Changes to a nanobody against a DUF2267 domain-containing protein

Target, a bacterial DUF2267 domain-containing protein: MAEDRDPQRRSGAPQDEEHAEERRELSIEERRARRSAMRASQTYARFIDHLCDRGGMSPSVAQQAAVSVLCGLEQRIQAEESQDLEAQLPRKLTELLHRCERHDADPRPSKFGRDELLKLVGEDLALNPDAVEPVVRAVMDAVRHQISEGEAEDVSAQLPADIRHLWLPTM
Starting nanobody, numbered sequentially along the chain: QVQLVESGGALVQPGGSLRLSCAASGFTNNSYTMRWYRQAPGKEREWVAGMNLELGSTSYEDSVKGRFTISRDDARNTVYLQMNSLKPEDTAVYYCNVLRLRNYWGQGTQVTVSS

Modelled complex:
Amino acid sequence: MAEDRDPQRRSGAPQDEEHAEERRELSIEERRARRSAMRASQTYARFIDHLCDRGGMSPSVAQQAAVSVLCGLEQRIQAEESQDLEAQLPRKLTELLHRCERHDADPRPSKFGRDELLKLVGEDLALNPDAVEPVVRAVMDAVRHQISEGEAEDVSAQLPADIRHLWLPTM
Amino acid sequence: QVQLVESGGALVQPGGSLRLSCAASGFTNNSYTMRWYRQAPGKEREWVAGMNLELGSTSYEDSVKGRFTISRDDARNTVYLQMNSLKPEDTAVYYCNVLRLRNYWGQGTQVTVSS
Repeated sequence: MAEDRDPQRRSGAPQDEEHAEERRELSIEERRARRSAMRASQTYARFIDHLCDRGGMSPSVAQQAAVSVLCGLEQRIQAEESQDLEAQLPRKLTELLHRCERHDADPRPSKFGRDELLKLVGEDLALNPDAVEPVVRAVMDAVRHQISEGEAEDVSAQLPADIRHLWLPTM
Repeated sequence: QVQLVESGGALVQPGGSLRLSCAASGFTNNSYTMRWYRQAPGKEREWVAGMNLELGSTSYEDSVKGRFTISRDDARNTVYLQMNSLKPEDTAVYYCNVLRLRNYWGQGTQVTVSS
């Protein structure tokens, strides 16, 4: 009986090529994932470094401040503008913003001004009034350095004058 | 996993003192803010005081400044609210809150200031 069913010969070639292609596809997706994570880490690191330099704070405090300020700012601007703004921010930062309950709530309190924004951030960070405004300005400055001039102008146009004063560059 | 347990609420006379405690568990580091809120019947919950556990900074609502003091016991992951010169207006349920990217709330402890 000449066995046409040599198991070693029939099981070898086609499965090896499919496994090689599947391994290559996974390697390609693994490389994409690594590049995306590296870019997100690098852009986030630049944002945090800028904020630490301008605000004189540690990286973890800078993260707390950035989330608090941006959560407050996005409550003041339209949801479409918030999406446009976040599209230009580091992905790690926007992922942290998704955890902010005020950001996700159903409040559309588009009428609060500077004093309420400073109050919200001060309550989030347990900072007295004298220390809050410089932190807010530092975060807004770091945000403006991450986004296009067009987006910065679009955000500015939606802000009341007293908050816009915090948003605009000093000198 | 995350738990906040308040204690220390009581009935006291005007001018009296109380110390509230908030024990926190389930947090892995001190990169967060511990806060006290209060809610009187028929009113909205309002912020009273807070401490940034990383910075060590504290802040207080204007009506309690000079009367209330936040302190901490790092070994026990506990924050205290010392309330002095209590007034009937301080009557409320006091809530412990932790802000760490999102809010975590305790169940509250009742403080009643009445003759």

Nothing here has been measured in a lab: the structures are computed models, and each effect is called from how a structure prediction model rates the interface.

1. This variant changes leucine 55 to alanine in CDR2 of the nanobody. It is predicted to bind far worse, so the starting sequence stays as the working design. In that design Leu55 packs against the target's Val61. With alanine, the model no longer places the nanobody with any confidence, so there are no new contacts to read. A likely reason is size: alanine offers much less nonpolar surface to the valine.

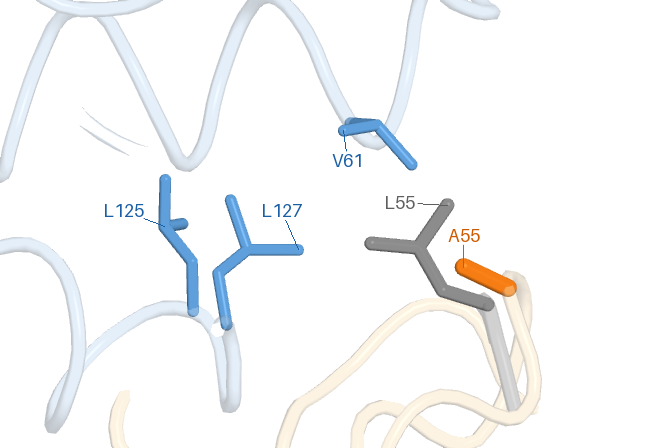
Leucine 55 to alanine, with the old side chain in gray, the new one in orange, and target residues Val61, Leu125 and Leu127 in blue. These views use one predicted model apiece and draw its polar contacts as dashes; a bond that most other predictions lack is treated as absent in the text.

2. Here the change is glutamate 54 to leucine, also in CDR2. The predicted effect is strongly negative, and the working design is kept. Glu54 hydrogen-bonds to Ser58 and Ser60 of the target and also packs on Val61. The leucine version again has no reliable predicted placement. Leucine could still offer a nonpolar surface to Val61, but it cannot hydrogen-bond to the two serines, which probably explains much of the loss.

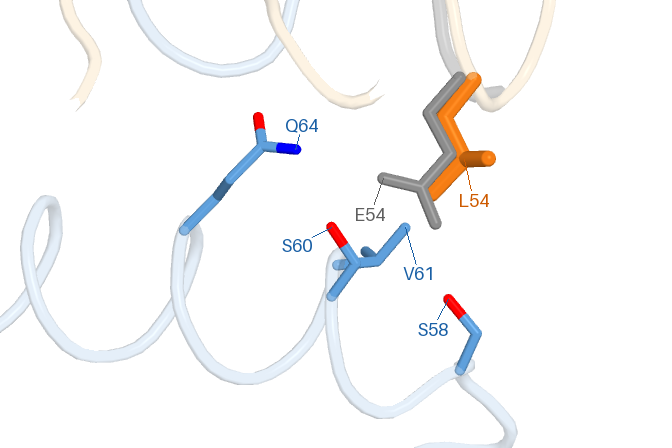
Glutamate 54 to leucine, shown with target residues Ser58, Ser60, Val61 and Gln64.

3. Two changes come together: serine 57 to threonine in CDR2 and leucine 99 to phenylalanine in CDR3. The pair is predicted to be beneficial and becomes the new working design. Thr57 keeps the side-chain hydrogen bond to the backbone of the target's Ala126 and adds packing on Leu127. Residue 99 touched only Asp124 as leucine; as phenylalanine it also reaches Gln64 and Ser68. Nearby, Leu101 now packs on Gln64, and its backbone hydrogen-bonds to that residue. The larger aromatic ring plausibly helps by covering more of the target, but this variant alone cannot divide the credit.

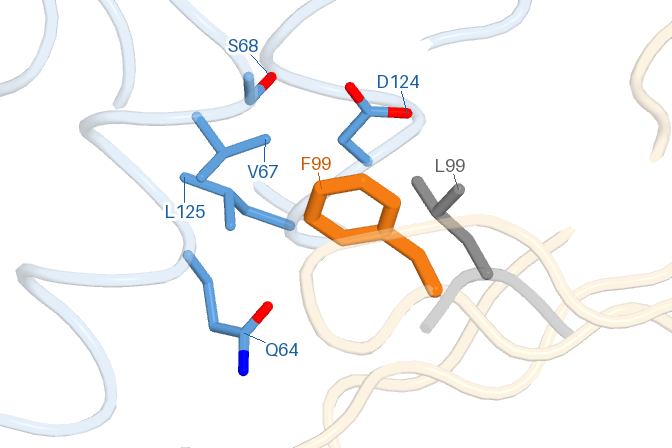
Leucine 99 to phenylalanine, shown with target residues Gln64, Val67, Ser68, Asp124 and Leu125.

4. This variant pairs asparagine 52 to glutamate in CDR2 with leucine 101 to isoleucine in CDR3. It is predicted to bind far worse, and the working design stands. Asn52 hydrogen-bonds to the backbone of the target's Leu125, while Leu101 packs on Gln63, Gln64 and Leu96. Neither replacement can be placed confidently. Glutamate brings a negative charge close to the target's acidic Glu123 and Asp124, a plausible source of trouble, but the share due to isoleucine is unknown.

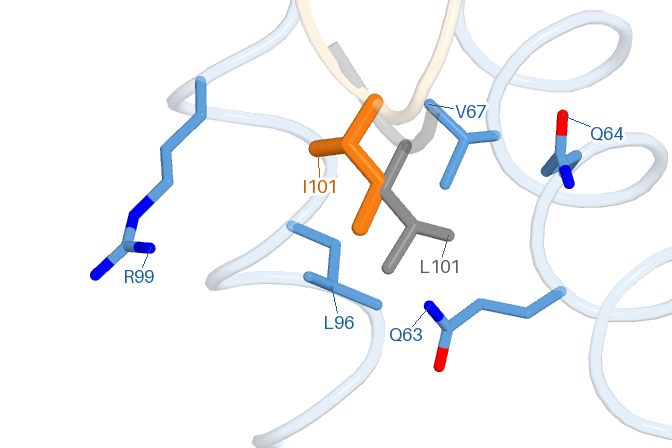
Leucine 101 to isoleucine, shown with target residues Gln63, Gln64, Val67, Leu96 and Arg99.

5. Glutamate 54 to phenylalanine is combined with phenylalanine 99 to methionine. The predicted effect is negative and large, so neither change is carried forward. The working design has Glu54 bonded to Ser58 and Ser60, and Phe99 lying against Gln64, Ser68 and Asp124. The new model gives no trustworthy placement for either residue. Phenylalanine, like the leucine tried earlier at 54, cannot hydrogen-bond to the serines through its side chain. That fits the result, though methionine 99 may contribute too.

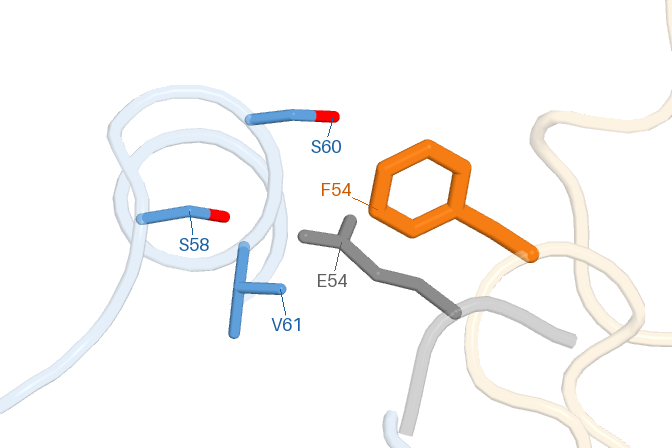
Glutamate 54 to phenylalanine, shown with target residues Ser58, Ser60 and Val61.

6. Two CDR2 changes are made at once: glutamate 54 to aspartate and threonine 57 to serine. The variant is predicted to bind worse, and the working design is unchanged. Asp54 still hydrogen-bonds to Ser60 and packs on Val61, but it loses Ser58, perhaps because its side chain is shorter. Ser57 bonds to the backbones of Leu125 and Ala126 but gives up the packing on Leu127. Hydrogen bonds from Ser31 and Arg35 of the nanobody to the target also disappear. The two changes cannot be separated here.

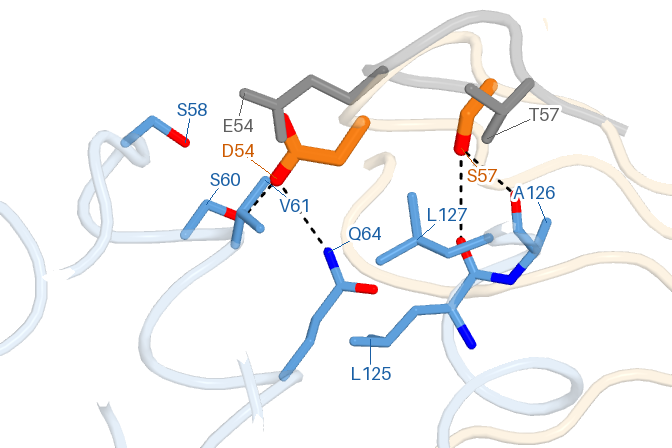
Glutamate 54 to aspartate and threonine 57 to serine, shown with target residues Ser58, Ser60, Val61, Gln64, Leu125, Ala126 and Leu127.

7. Phenylalanine 99 to asparagine is the only change. It is predicted to be deleterious, so phenylalanine stays. Asn99 has no lasting contact with the target, whereas Phe99 covers Gln64, Ser68 and Asp124. Some new hydrogen bonds appear, from Thr33 to the target's Gln64 and from the backbone of Leu101 to Arg99, but the bonds made by Ser31 and Arg35 are lost. The small polar side chain probably cannot replace the surface the ring covers.

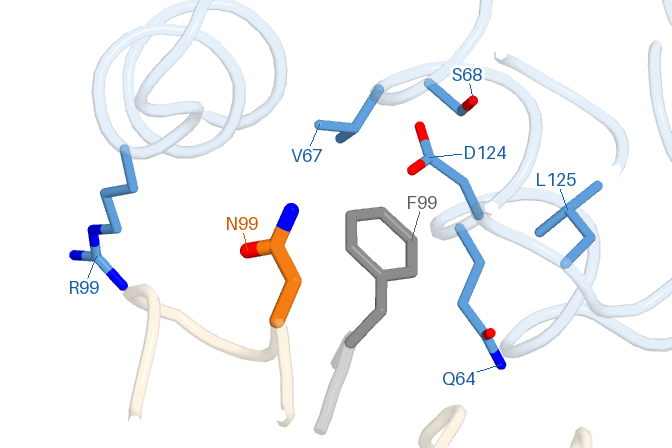
Phenylalanine 99 to asparagine, shown with target residues Gln64, Val67, Ser68, Arg99, Asp124 and Leu125.

8. Arginine 102 to leucine, in CDR3, is tried alone. The predicted effect is neutral, and the working design is retained. The nanobody's Arg102 packs on Arg99 of the target, and Leu102 does the same, while Thr33 gains a contact with Leu125. Since removing the positive charge costs nothing in the prediction, that charge seems to matter little here, as might be expected opposite another arginine.

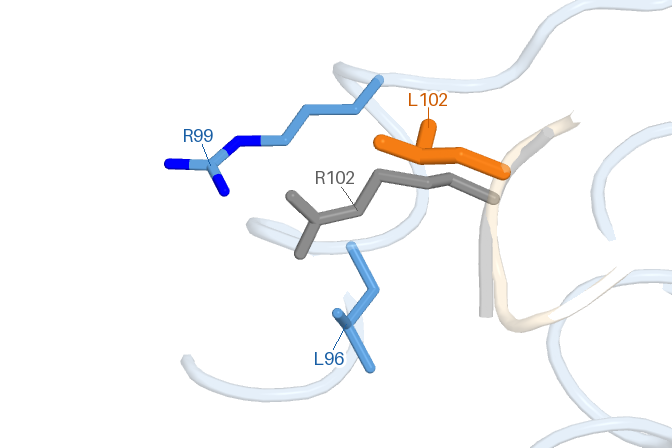
Arginine 102 to leucine, shown with target residues Leu96 and Arg99.

9. Neighboring CDR3 positions change together: phenylalanine 99 to leucine and arginine 100 to isoleucine. This variant is predicted to bind worse and is not carried forward. Leu99 keeps Asp124 but loses Gln64 and Ser68. Arg100 made only a marginal contact with Gln64, and Ile100 makes none that lasts. Hydrogen bonds from Ser31 and Arg35 go as well. Leucine's smaller, non-aromatic side chain is a reasonable suspect, but isoleucine 100 may share the blame.

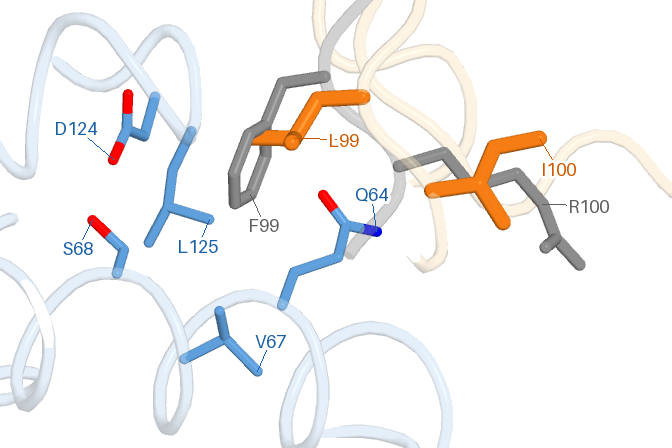
Phenylalanine 99 to leucine and arginine 100 to isoleucine, shown with target residues Gln64, Val67, Ser68, Asp124 and Leu125.

10. Phenylalanine 99 to isoleucine is tested by itself. The prediction is again for worse binding, and the working design holds. Ile99 still packs on Asp124 but no longer on Gln64 or Ser68. Leu101 loses both its packing on Gln64 and its backbone hydrogen bond to that residue. As this is a single change, the drop belongs to position 99. Being nonpolar does not appear to be enough there; the size and aromatic character of phenylalanine seem to count.

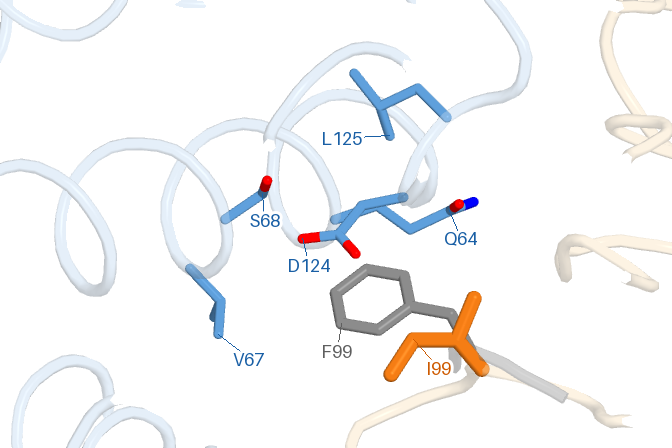
Phenylalanine 99 to isoleucine, shown with target residues Gln64, Val67, Ser68, Asp124 and Leu125.

11. The single change is arginine 100 to asparagine. It is predicted to bind better and becomes the new working design. Arg100 hardly met Gln64 of the target, while Asn100 forms a hydrogen bond with it. The gain is plausibly a matter of matching: a compact polar side chain pairs with the polar glutamine.

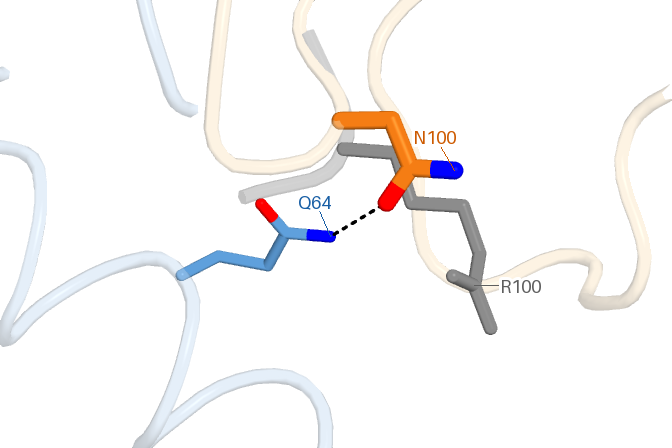
Arginine 100 to asparagine, shown with target residue Gln64.

12. Asparagine 52 to phenylalanine is paired with asparagine 100 to serine. The predicted effect is strongly negative, leaving the working design as it was. Phe52 packs on Val61 but gives up the hydrogen bond to the backbone of Leu125. Ser100 has only a slight contact with Gln64 in place of a hydrogen bond. Glu54 also loses its packing on Val61, and Thr57 its packing on Leu127. Losing two polar contacts fits the direction of the result, but not how much each change contributes.

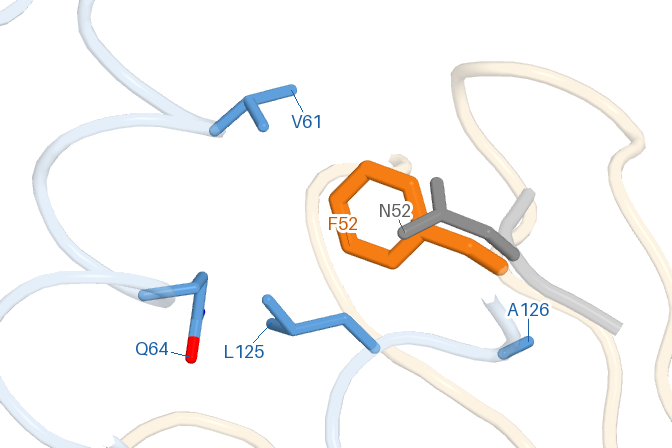
Asparagine 52 to phenylalanine, shown with target residues Val61, Gln64, Leu125 and Ala126.

13. Arginine 35 to lysine in CDR1 is combined with serine 59 to valine in CDR2. The pair is predicted to be beneficial, and both changes enter the working design. Lys35 keeps the salt bridge to Asp124, though not the hydrogen bond to the backbone of Glu123; Tyr37 of the nanobody now hydrogen-bonds to Glu123. Ser59 packed only on Ala126, while Val59 also reaches Leu127 and Asn128. The extra nonpolar surface of valine likely suits this stretch, but the two changes are not tested apart.

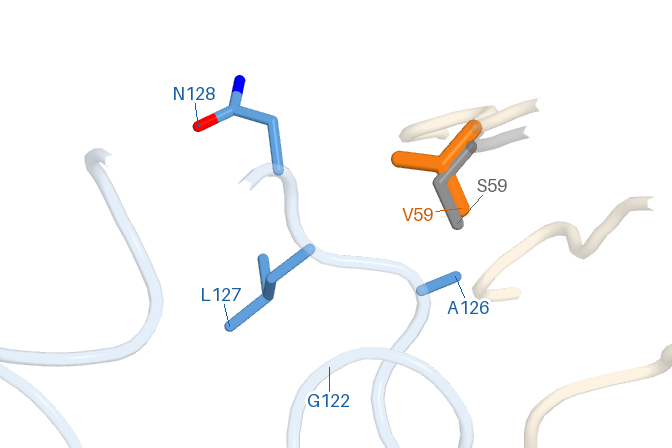
Serine 59 to valine, shown with target residues Gly122, Ala126, Leu127 and Asn128.

14. Glycine 50 to proline joins valine 59 to phenylalanine, both in CDR2. The variant is predicted to bind far worse, so the working design remains. The direct contacts do not look poor: Pro50 packs on Ala126, and Phe59 touches the same three target residues as Val59. Elsewhere, however, Lys35 loses its salt bridge to Asp124 and Leu55 its packing on Val61. Proline is rigid and may disturb the loop, but phenylalanine cannot be cleared of blame.

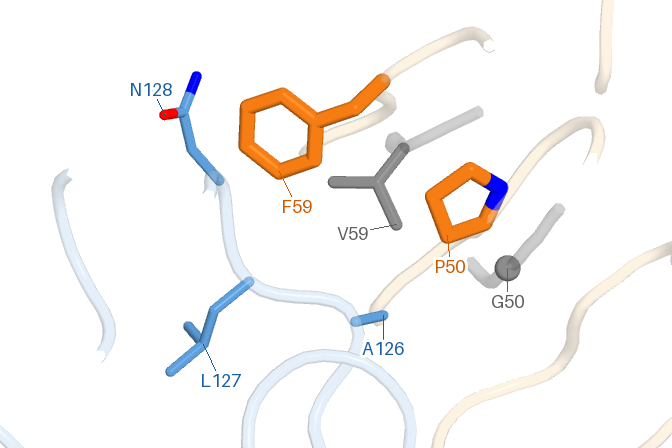
Valine 59 to phenylalanine and glycine 50 to proline, shown with target residues Ala126, Leu127 and Asn128.

15. This variant changes leucine 53 to arginine in CDR2 and phenylalanine 99 to leucine in CDR3. It is predicted to bind far worse and is dropped. Residue 53 has no stable contact with the target in either form. Leu99 keeps Asp124 but again loses Gln64 and Ser68, and Tyr37 loses its hydrogen bond to Glu123. The smaller side chain at 99 fits a decline, but the contacts do not explain why it is so large.

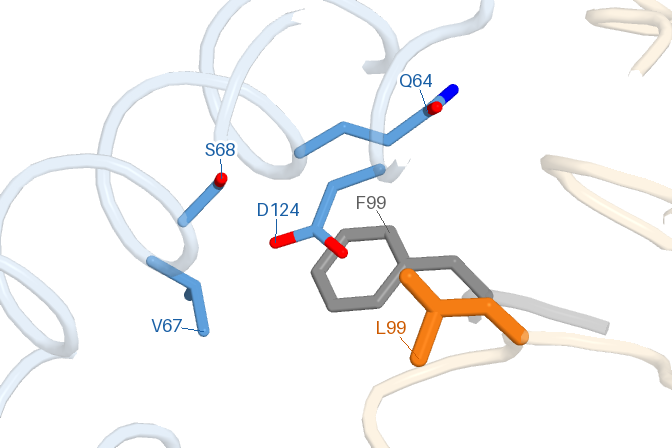
Phenylalanine 99 to leucine, shown with target residues Gln64, Val67, Ser68 and Asp124.

16. Arginine 102 to lysine is made alone. It is predicted to be neutral, and the working design does not change. Arg102 only grazes Arg99 and Glu101 of the target, and Lys102 only grazes Arg99. With so little contact before or after, a small effect is unsurprising.

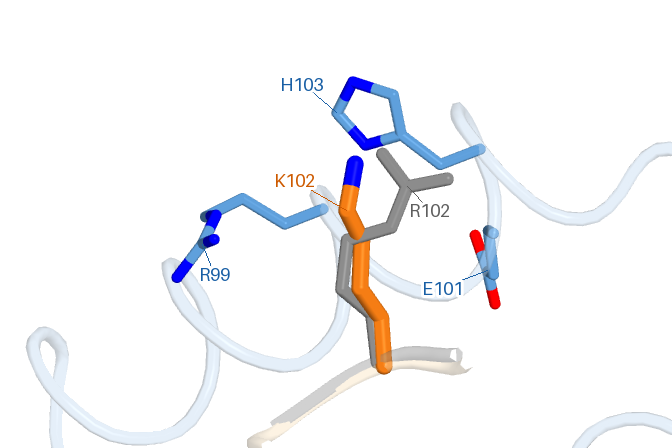
Arginine 102 to lysine, shown with target residues Arg99, Glu101 and His103.

The best design overall is the one from variant 13. It carries lysine 35, threonine 57, valine 59, phenylalanine 99 and asparagine 100, and it is predicted to bind far better than the starting nanobody.

Final nanobody: QVQLVESGGALVQPGGSLRLSCAASGFTNNSYTMKWYRQAPGKEREWVAGMNLELGTTVYEDSVKGRFTISRDDARNTVYLQMNSLKPEDTAVYYCNVFNLRNYWGQGTQVTVSS

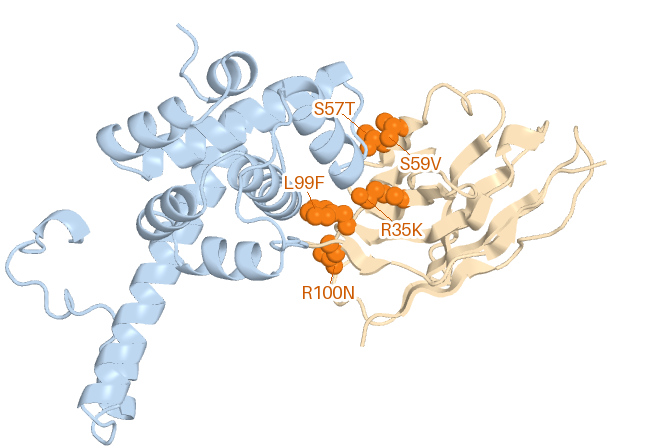
The whole final complex, with the target in pale blue, the nanobody in pale orange, and the side chains that differ from the start as orange spheres.

What does this target want from a binder? The predictions favor a polar or charged side chain wherever the target offers a partner. Glutamate 54 suits Ser58 and Ser60; leucine did badly there alone, and phenylalanine and aspartate did badly in pairs. Asparagine 52 serves the backbone of Leu125, while glutamate and phenylalanine both failed in company with other changes. Asparagine 100 pairs with Gln64, and a basic residue at 35 meets Asp124.

Nonpolar side chains belong where they can cover surface. Leucine 55 needs its bulk against Val61. Position 99 favors phenylalanine, which spans Gln64, Ser68 and Asp124; isoleucine and asparagine were each worse on their own. Leucine 101 lies against Gln63, Gln64 and Val67, though its only replacement was tested in a pair. Valine 59 and threonine 57 look useful along Ala126 and its neighbors, but neither was isolated.

The predictions advise against shrinking residues 55 or 99 and against removing the hydrogen-bonding group at 54. Proline at 50 with phenylalanine at 59 is a combination to avoid, with the cause unsettled. Position 102 tolerates arginine, leucine or lysine, so it is a poor place to look for gains in predicted binding.